The starting design is a nanobody set against aspartate racemase, with CDR2 lying on a surface loop of the target and CDR3 reaching toward nearby helices. All structures and binding effects here are computed, not measured, and may be mistaken.

Target: MIEETAKETRKGIPQIRKVGLLASIGVYKTKIYHRHFKKFNIEVISPGEKDKEEVMKVIYAIKAGDLSEEIKRNILKIAQKLIDKGAEAIIAGCTEIPLILKEGDVSVPIIDPTQILAKVAVQKAKI

Starting nanobody: QVQLQESGGGLVQAGGSLRLSCAASGSSIKDKAVGWYRQAPGKEREFVAAIARFGITNYADSVKGRFTISRDNAKNTVYLQMNSLKPEDTAVYYCAVLRSVGEGLPYWGQGTQVTVSS

Predicted structure:
């Protein structure tokens, strides 16, 4: 899954060098995105420690059904900080993030690993 | 399918200004992020500026303070105001509708030439 995401990211944005990751605390600790994206010469940048805690709060709020403008503003702030640090795309590193952070909300492409994997599986089934 | 047409390029002296337009047709871009990119001969295409659906902007460091991206959703058009132009800004400028990775390639325009003379 993650390696296929990195492959499709390089393919879709050939000159990309940096991506920002929005994910759970556990995902950051594993560094699974960092390891797989490094194979394609793509740096993965994470939020600062306080902002990682804030992403986790957004995830839990979404799980509880909170899709308010406040929750959206909170995740947009963190995404923008990653973009300001040079992120050229944002990875939606858990299934909750795409529910509130939509294509067009930020000035860089969104990378949704679940959507990428589903699209790749459909393409392979047709061949 | 969205189709993009860039216009407003040309020859200008260093220190001058140009305004590029990216007119979209076939579908609305009001809910899309739109970016400007440029490619000088023998170089890779590089990011210049982008604008999100609600107006948040992002600029390459090389153009900050000189270039301004804006949008007019009623005209289905995105603009790049380029001030204080330098010879190193010489390139073909492309607009693109940004898409999620895996959705396919971005929708690109055909490009407009900007040439900045010393």
């Amino acid at each position: 899954m993650i390696e296929e995401t990195a492959k499709e990211t390089r393919k879709g944005i050939p000159q990309i060098r940096k991506v920002g990751l929005l994910a759970s605390i556990g995902v950051y600790k594993t560094k699974i995105y960092h390891r797989h994206f490094k194979k394609f010469n793509i740096e993965v940048i994470s939020p600062g420690e306080k902002d990682k805690e804030e992403v986790m709060k957004v995830i839990y709020a979404i799980k509880a059904g909170d899709l308010s403008e406040e929750i959206k503003r909170n995740i947009l702030k963190i995404a923008q900080k990653l973009i300001d640090k040079g992120a050229e795309a944002i990875i939606a590193g858990c299934t909750e993030i795409p529910l509130i952070l939509k294509e067009g909300d930020v000035s860089v492409p969104i990378i949704d690993p679940t959507q990428i994997l589903a699209k790749v599986a459909v393409q392979k089934a047709k061949i | 399918q969205v189709q993009l047409q860039e216009s407003g390029g040309g020859l200008v002296q260093a220190g001058g200004s140009l305004r590029l337009s990216c007119a979209a047709s076939g579908s609305s871009i009001k809910d899309k992020a739109v970016g400007w990119y440029r490619q000088a001969p023998g170089k890779e295409r590089e990011f210049v500026a982008a604008i999100a659906r609600f107006g948040i902007t992002n600029y390459a460091d090389s153009v900050k303070g000189r270039f301004t991206i804006s949008r007019d959703n009623a005209k289905n058009t995105v603009y790049l105001q380029m001030n204080s132009l330098k010879p190193e800004d010489t390139a073909v400028y492309y607009c693109a509708v940004l898409r999620s990775v895996g959705e396919g390639l971005p929708y690109w325009g055909q490009g407009t030439q900007v040439t900045v003379s010393s």

Numbering is sequential along each chain, not by an antibody scheme. The binder's A50, A52 and R53 cover target residues G104 to S107, while its V101 sits among target E8, T9, I13, I111 and I116. Substitutions always refer to the binder, and the first working design is this starting one.

## Position 103

Q: What does E103S do in CDR3?

A: The mutant is predicted to bind more tightly and becomes the working design. The glutamate forms a salt bridge with target K119, whereas serine only grazes target Q115. These contacts do not explain the gain, but the bridge appears dispensable.

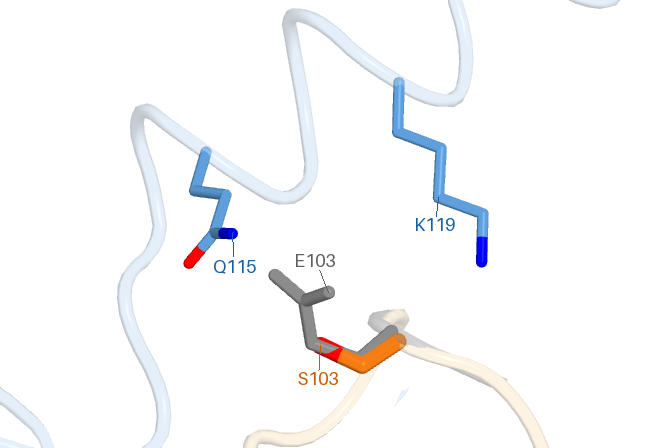
E103S beside target Q115 and K119, with the old side chain gray, the new one orange and target residues blue. Only one of the repeated predictions is pictured each time, with dashes for its possible hydrogen bonds; the description keeps to bonds found in a majority of the models.

## Position 58

Q: How does N58D fare in CDR2?

A: Predicted affinity falls sharply. Asparagine rests against target I83, and with aspartate the binder cannot be placed reliably. A charge may be costly beside that hydrophobic side chain.

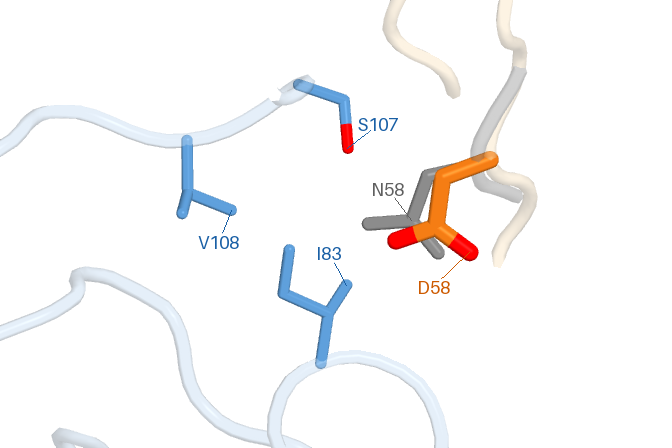
N58D with target I83, S107 and V108.

## Position 33

Q: What about A33T in CDR1?

A: Predicted affinity is about the same, so alanine stays. It touches target G104, while threonine hydrogen-bonds to the backbone of target G104 and V106 and meets S107. The new bonds may merely replace bonds to water.

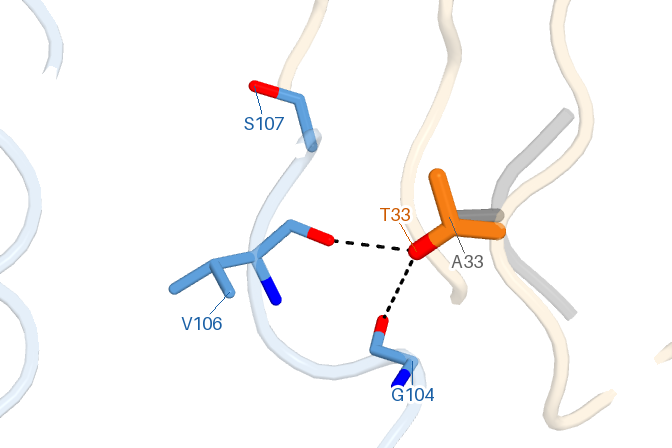
A33T with target G104, V106 and S107.

## Positions 98, 101 and 105

Q: What follows from L98F/V101I/L105F in CDR3?

A: This is a poorer predicted binder, and it is set aside. The pose shifts. F98 adds target E103 and P109 to leucine's contacts with S107 and V108. F105 reaches target E8, T9, G12, I13 and I116, where leucine has no steady partner. But I101 loses valine's hold on target I13, I111 and I116 and its backbone hydrogen bond to I110. No single substitution can be blamed.

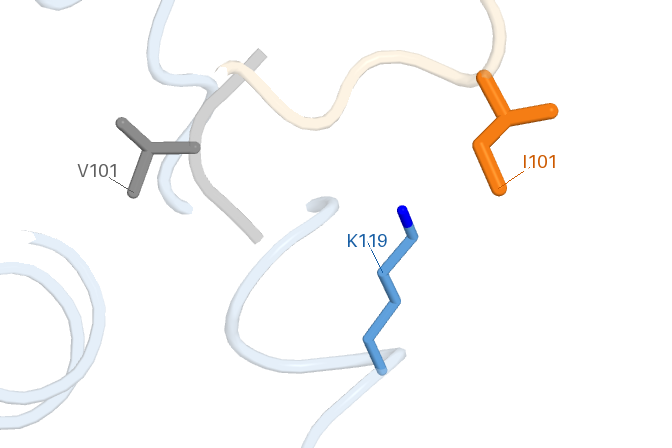
V101I with target K119, the old binder laid onto the new pose.

## Position 98

Q: And L98H by itself?

A: The mutant is predicted to bind more weakly. Leucine lies against target S107 and V108; histidine hydrogen-bonds to the S107 backbone and touches V108 and P109. Binder K32 gains a salt bridge to target E103, but binder V101 loses target I13. A polar ring may suit this largely nonpolar spot poorly.

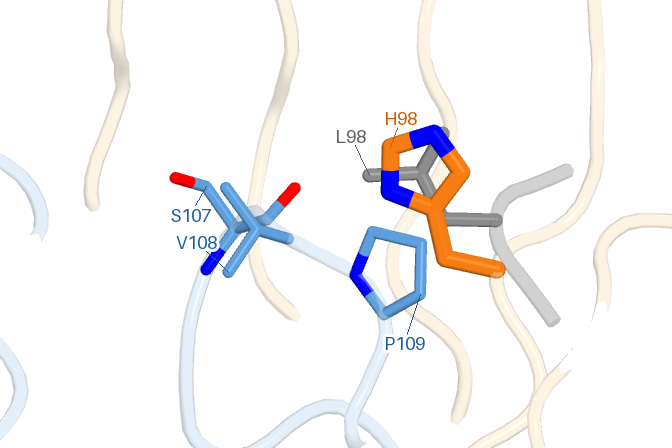
L98H with target S107, V108 and P109.

## Positions 101, 105 and 106

Q: Where does V101I/L105F/P106L lead?

A: Predicted affinity hardly changes, and the working design stands. Of valine's target partners, I101 keeps only I116, while F105 settles against E8, T9, G12, I13, P109 and I111. L106 reaches target P14, where proline makes no lasting contact. Gains and losses plausibly cancel.

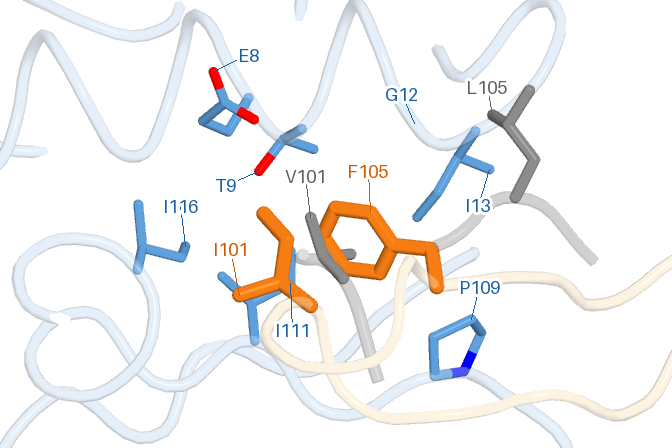
V101I and L105F with target E8, T9, G12, I13, P109, I111 and I116.

## Position 102

Q: What happens with G102L in CDR3?

A: Predicted affinity decreases steeply. The glycine backbone hydrogen-bonds to target K119, and with leucine no dependable binding arrangement emerges. The loop may need glycine's flexibility or lack room for a side chain.

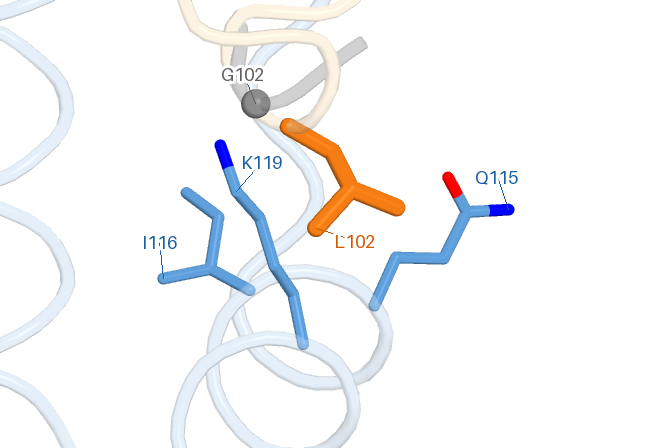
G102L with target Q115, I116 and K119.

## Positions 98, 101 and 106

Q: How does L98F/V101I/P106L compare?

A: Predicted affinity rises, and all three substitutions enter the working design. F98 extends leucine's contact with target S107 and V108 to P109. I101 gives up valine's contacts, and L106 brushes target G12, P14 and P109. Binder K32 pairs with target E103, and framework Y37 and R45 meet target P14. This broader contact may outweigh the loss at 101, though the credit belongs to the set.

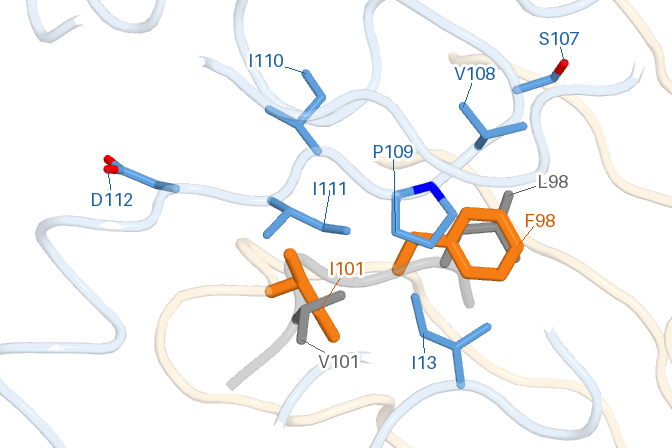
V101I and L98F with target I13 and S107 through D112.

## Position 31

Q: What is the effect of D31E in CDR1?

A: Predicted affinity is essentially unchanged, so aspartate remains. Either acid only skims target E103 and G104, so length probably matters little at this edge. Elsewhere, binder R53 comes near the likewise positive target K72.

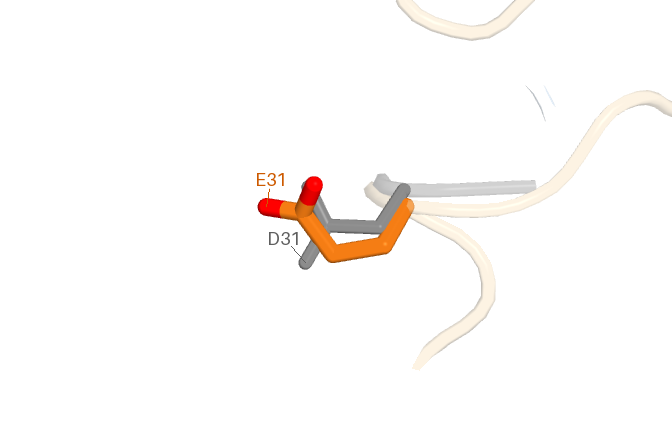
D31E, with no target residue close enough to draw.

## Position 104

Q: What does G104Q do in the binder's CDR3?

A: It gives a far poorer predicted binder. Glycine makes only glancing contact with target K119, yet glutamine leaves the complex without a trustworthy pose. This glycine probably matters through the loop shape it allows.

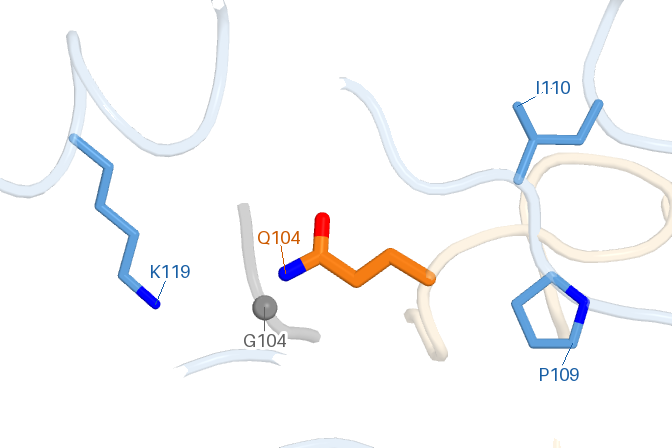
G104Q laid onto the earlier design's pose, with target P109, I110 and K119.

## Positions 58, 99 and 100

Q: How does N58H/R99I/S100T turn out?

A: Predicted affinity decreases, and the mutant is dropped. H58 leans on target I83, which asparagine now only grazes, and I99 stays as marginal to target E103 as arginine. T100 keeps serine's backbone hydrogen bond to target E103, adds side-chain bonding there and touches I110. However, binder Y37, R45 and W108 all leave target P14, which may account for the decline.

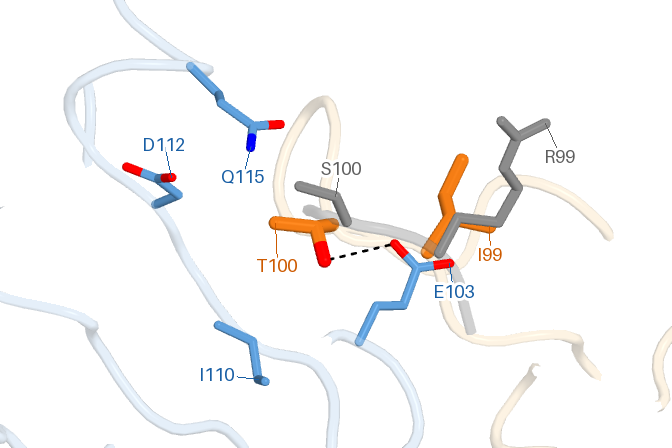
S100T and R99I with target E103, I110, D112 and Q115.

## Position 56

Q: What about I56W in CDR2?

A: The mutant is predicted to bind far more weakly. Isoleucine lightly touches target Q80 and S107, and with tryptophan the binder's placement becomes uncertain. The large ring may not fit between that helix and loop.

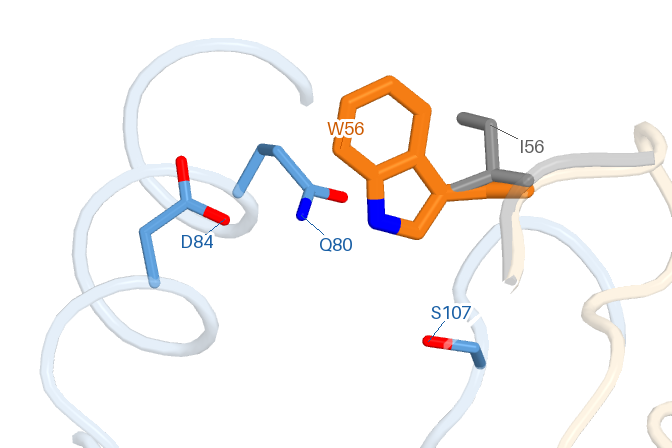
I56W laid onto the earlier design's pose, with target Q80, D84 and S107.

## Position 105

Q: What does L105F do by itself?

A: Predicted affinity increases, and this becomes the working design. Leucine has no steady partner, but phenylalanine nestles among target E8, T9, G12, I13, I111 and I116, probably filling the largely hydrophobic patch V101 once held. The backbones of binder E44 and R45 also hydrogen-bond to target Q15.

Context matters: this mutant differs from the earlier L98F/V101I/L105F only by P106L, and from V101I/L105F/P106L only by L98F. It is a better predicted binder than either, so both F98 and L106 help in this setting.

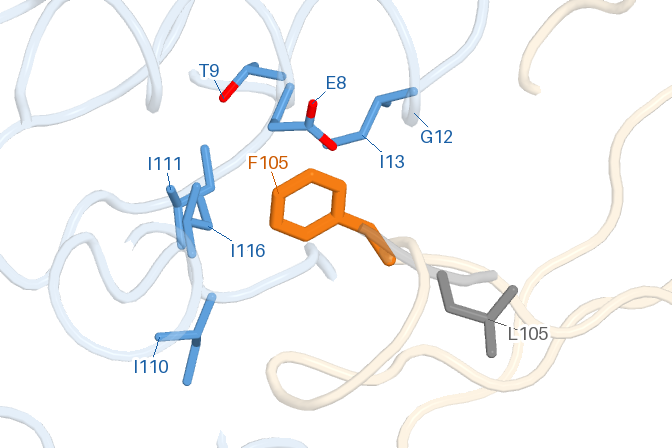
L105F with target E8, T9, G12, I13, I110, I111 and I116.

## Positions 98, 102 and 105

Q: What comes of F98A/G102F/F105M?

A: Predicted affinity falls a long way, and no credible pose remains. The mutant removes the ring lying on target S107 to P109 and the ring beside target I13, and replaces the glycine near target K119. Any of these could be responsible.

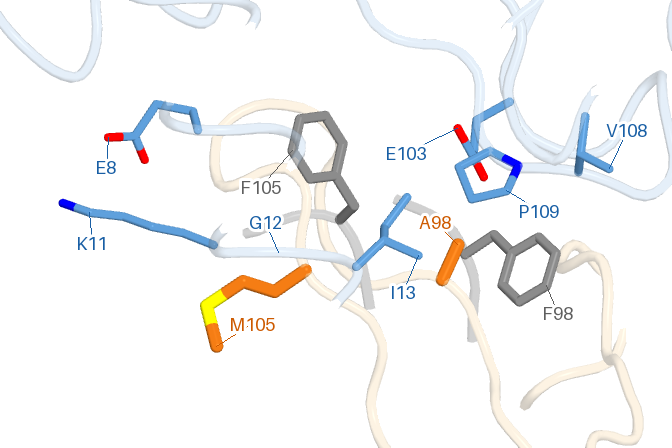
F105M and F98A with target E8, K11, G12, I13, E103, V108 and P109.

## Positions 52, 105 and 106

Q: How does A52N/F105L/L106V fare?

A: It is a much poorer predicted binder. N52 keeps alanine's contacts with target V106 and S107 and hydrogen-bonds to the D105 backbone. L105 holds only target T9, I13 and I111, and V106 trades target P14 for I13. Binder Y37 and R45 also lose P14, and E44 loses its hydrogen bond to target Q15. Thinner hydrophobic packing is a plausible cause, but the substitutions' effects cannot be separated.

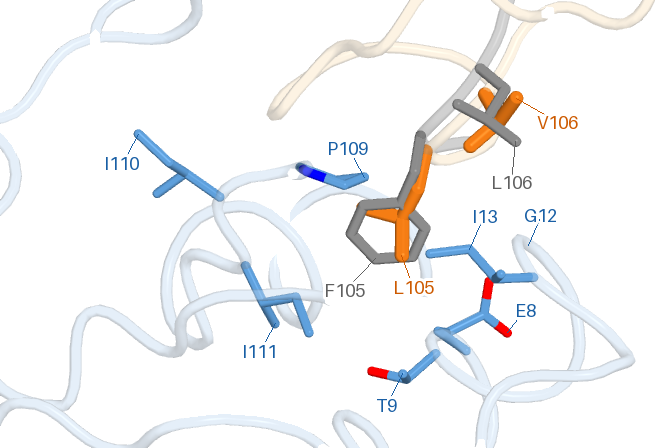
F105L and L106V with target E8, T9, G12, I13, P109, I110 and I111.

## Position 52

Q: And A52L alone in CDR2?

A: Predicted affinity decreases greatly. Alanine sits snugly against target V106 and S107, whereas leucine yields no convincing complex. There is probably little room against this loop.

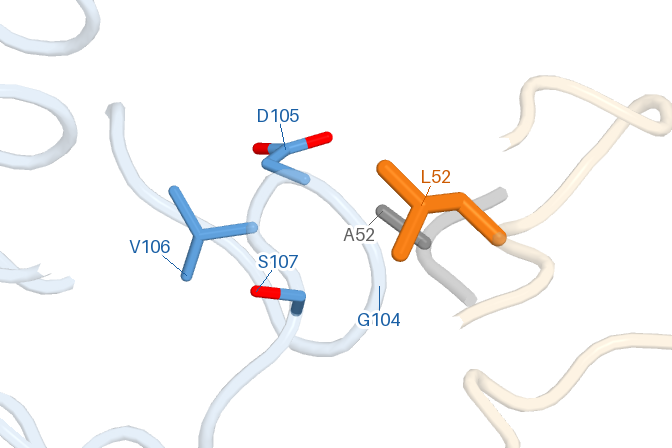
A52L with target G104, D105, V106 and S107.

## What the target wants

The best design is L98F/V101I/E103S/L105F/P106L. It is predicted to bind far more tightly than the start, with a confidently modelled interface.

Final nanobody: QVQLQESGGGLVQAGGSLRLSCAASGSSIKDKAVGWYRQAPGKEREFVAAIARFGITNYADSVKGRFTISRDNAKNTVYLQMNSLKPEDTAVYYCAVFRSIGSGFLYWGQGTQVTVSS

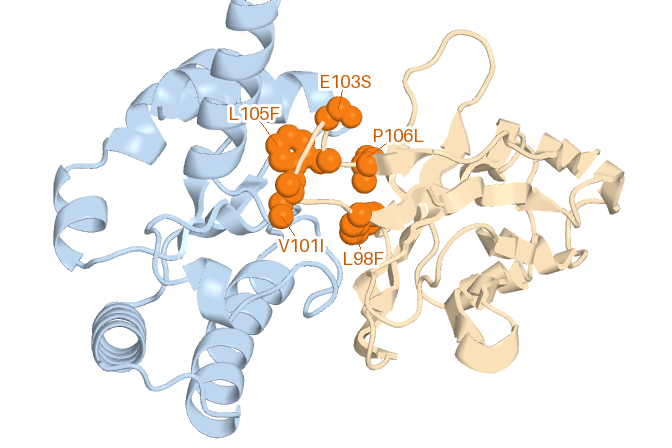
The whole final complex, target pale blue and binder pale orange, with side chains that differ from the start as orange spheres.

The predictions favor an interface built around aromatic side chains in CDR3: F105 in the patch around target I13, I111 and I116, and F98 across target S107 to P109. They favor leucine at binder position 106, which joins framework Y37, R45 and W108 around target P14, and serine over glutamate at binder position 103. I101 has no steady contact, and its own contribution is unknown.

Polar contacts complete the modelled interface. Binder K32 and S100 engage target E103, the backbones of E44 and R45 hold target Q15, and R53 pairs backbone to backbone with target G104. The small binder residues A50 and A52 lie close against the same loop.

The predictions argue against bulk at binder positions 52 and 56, aspartate at 58, histidine at 98, and replacing the glycines at 102 and 104. An extra hydrogen bond alone does not reliably raise predicted affinity here, while the favored designs add nonpolar contact and leave the tight spots small.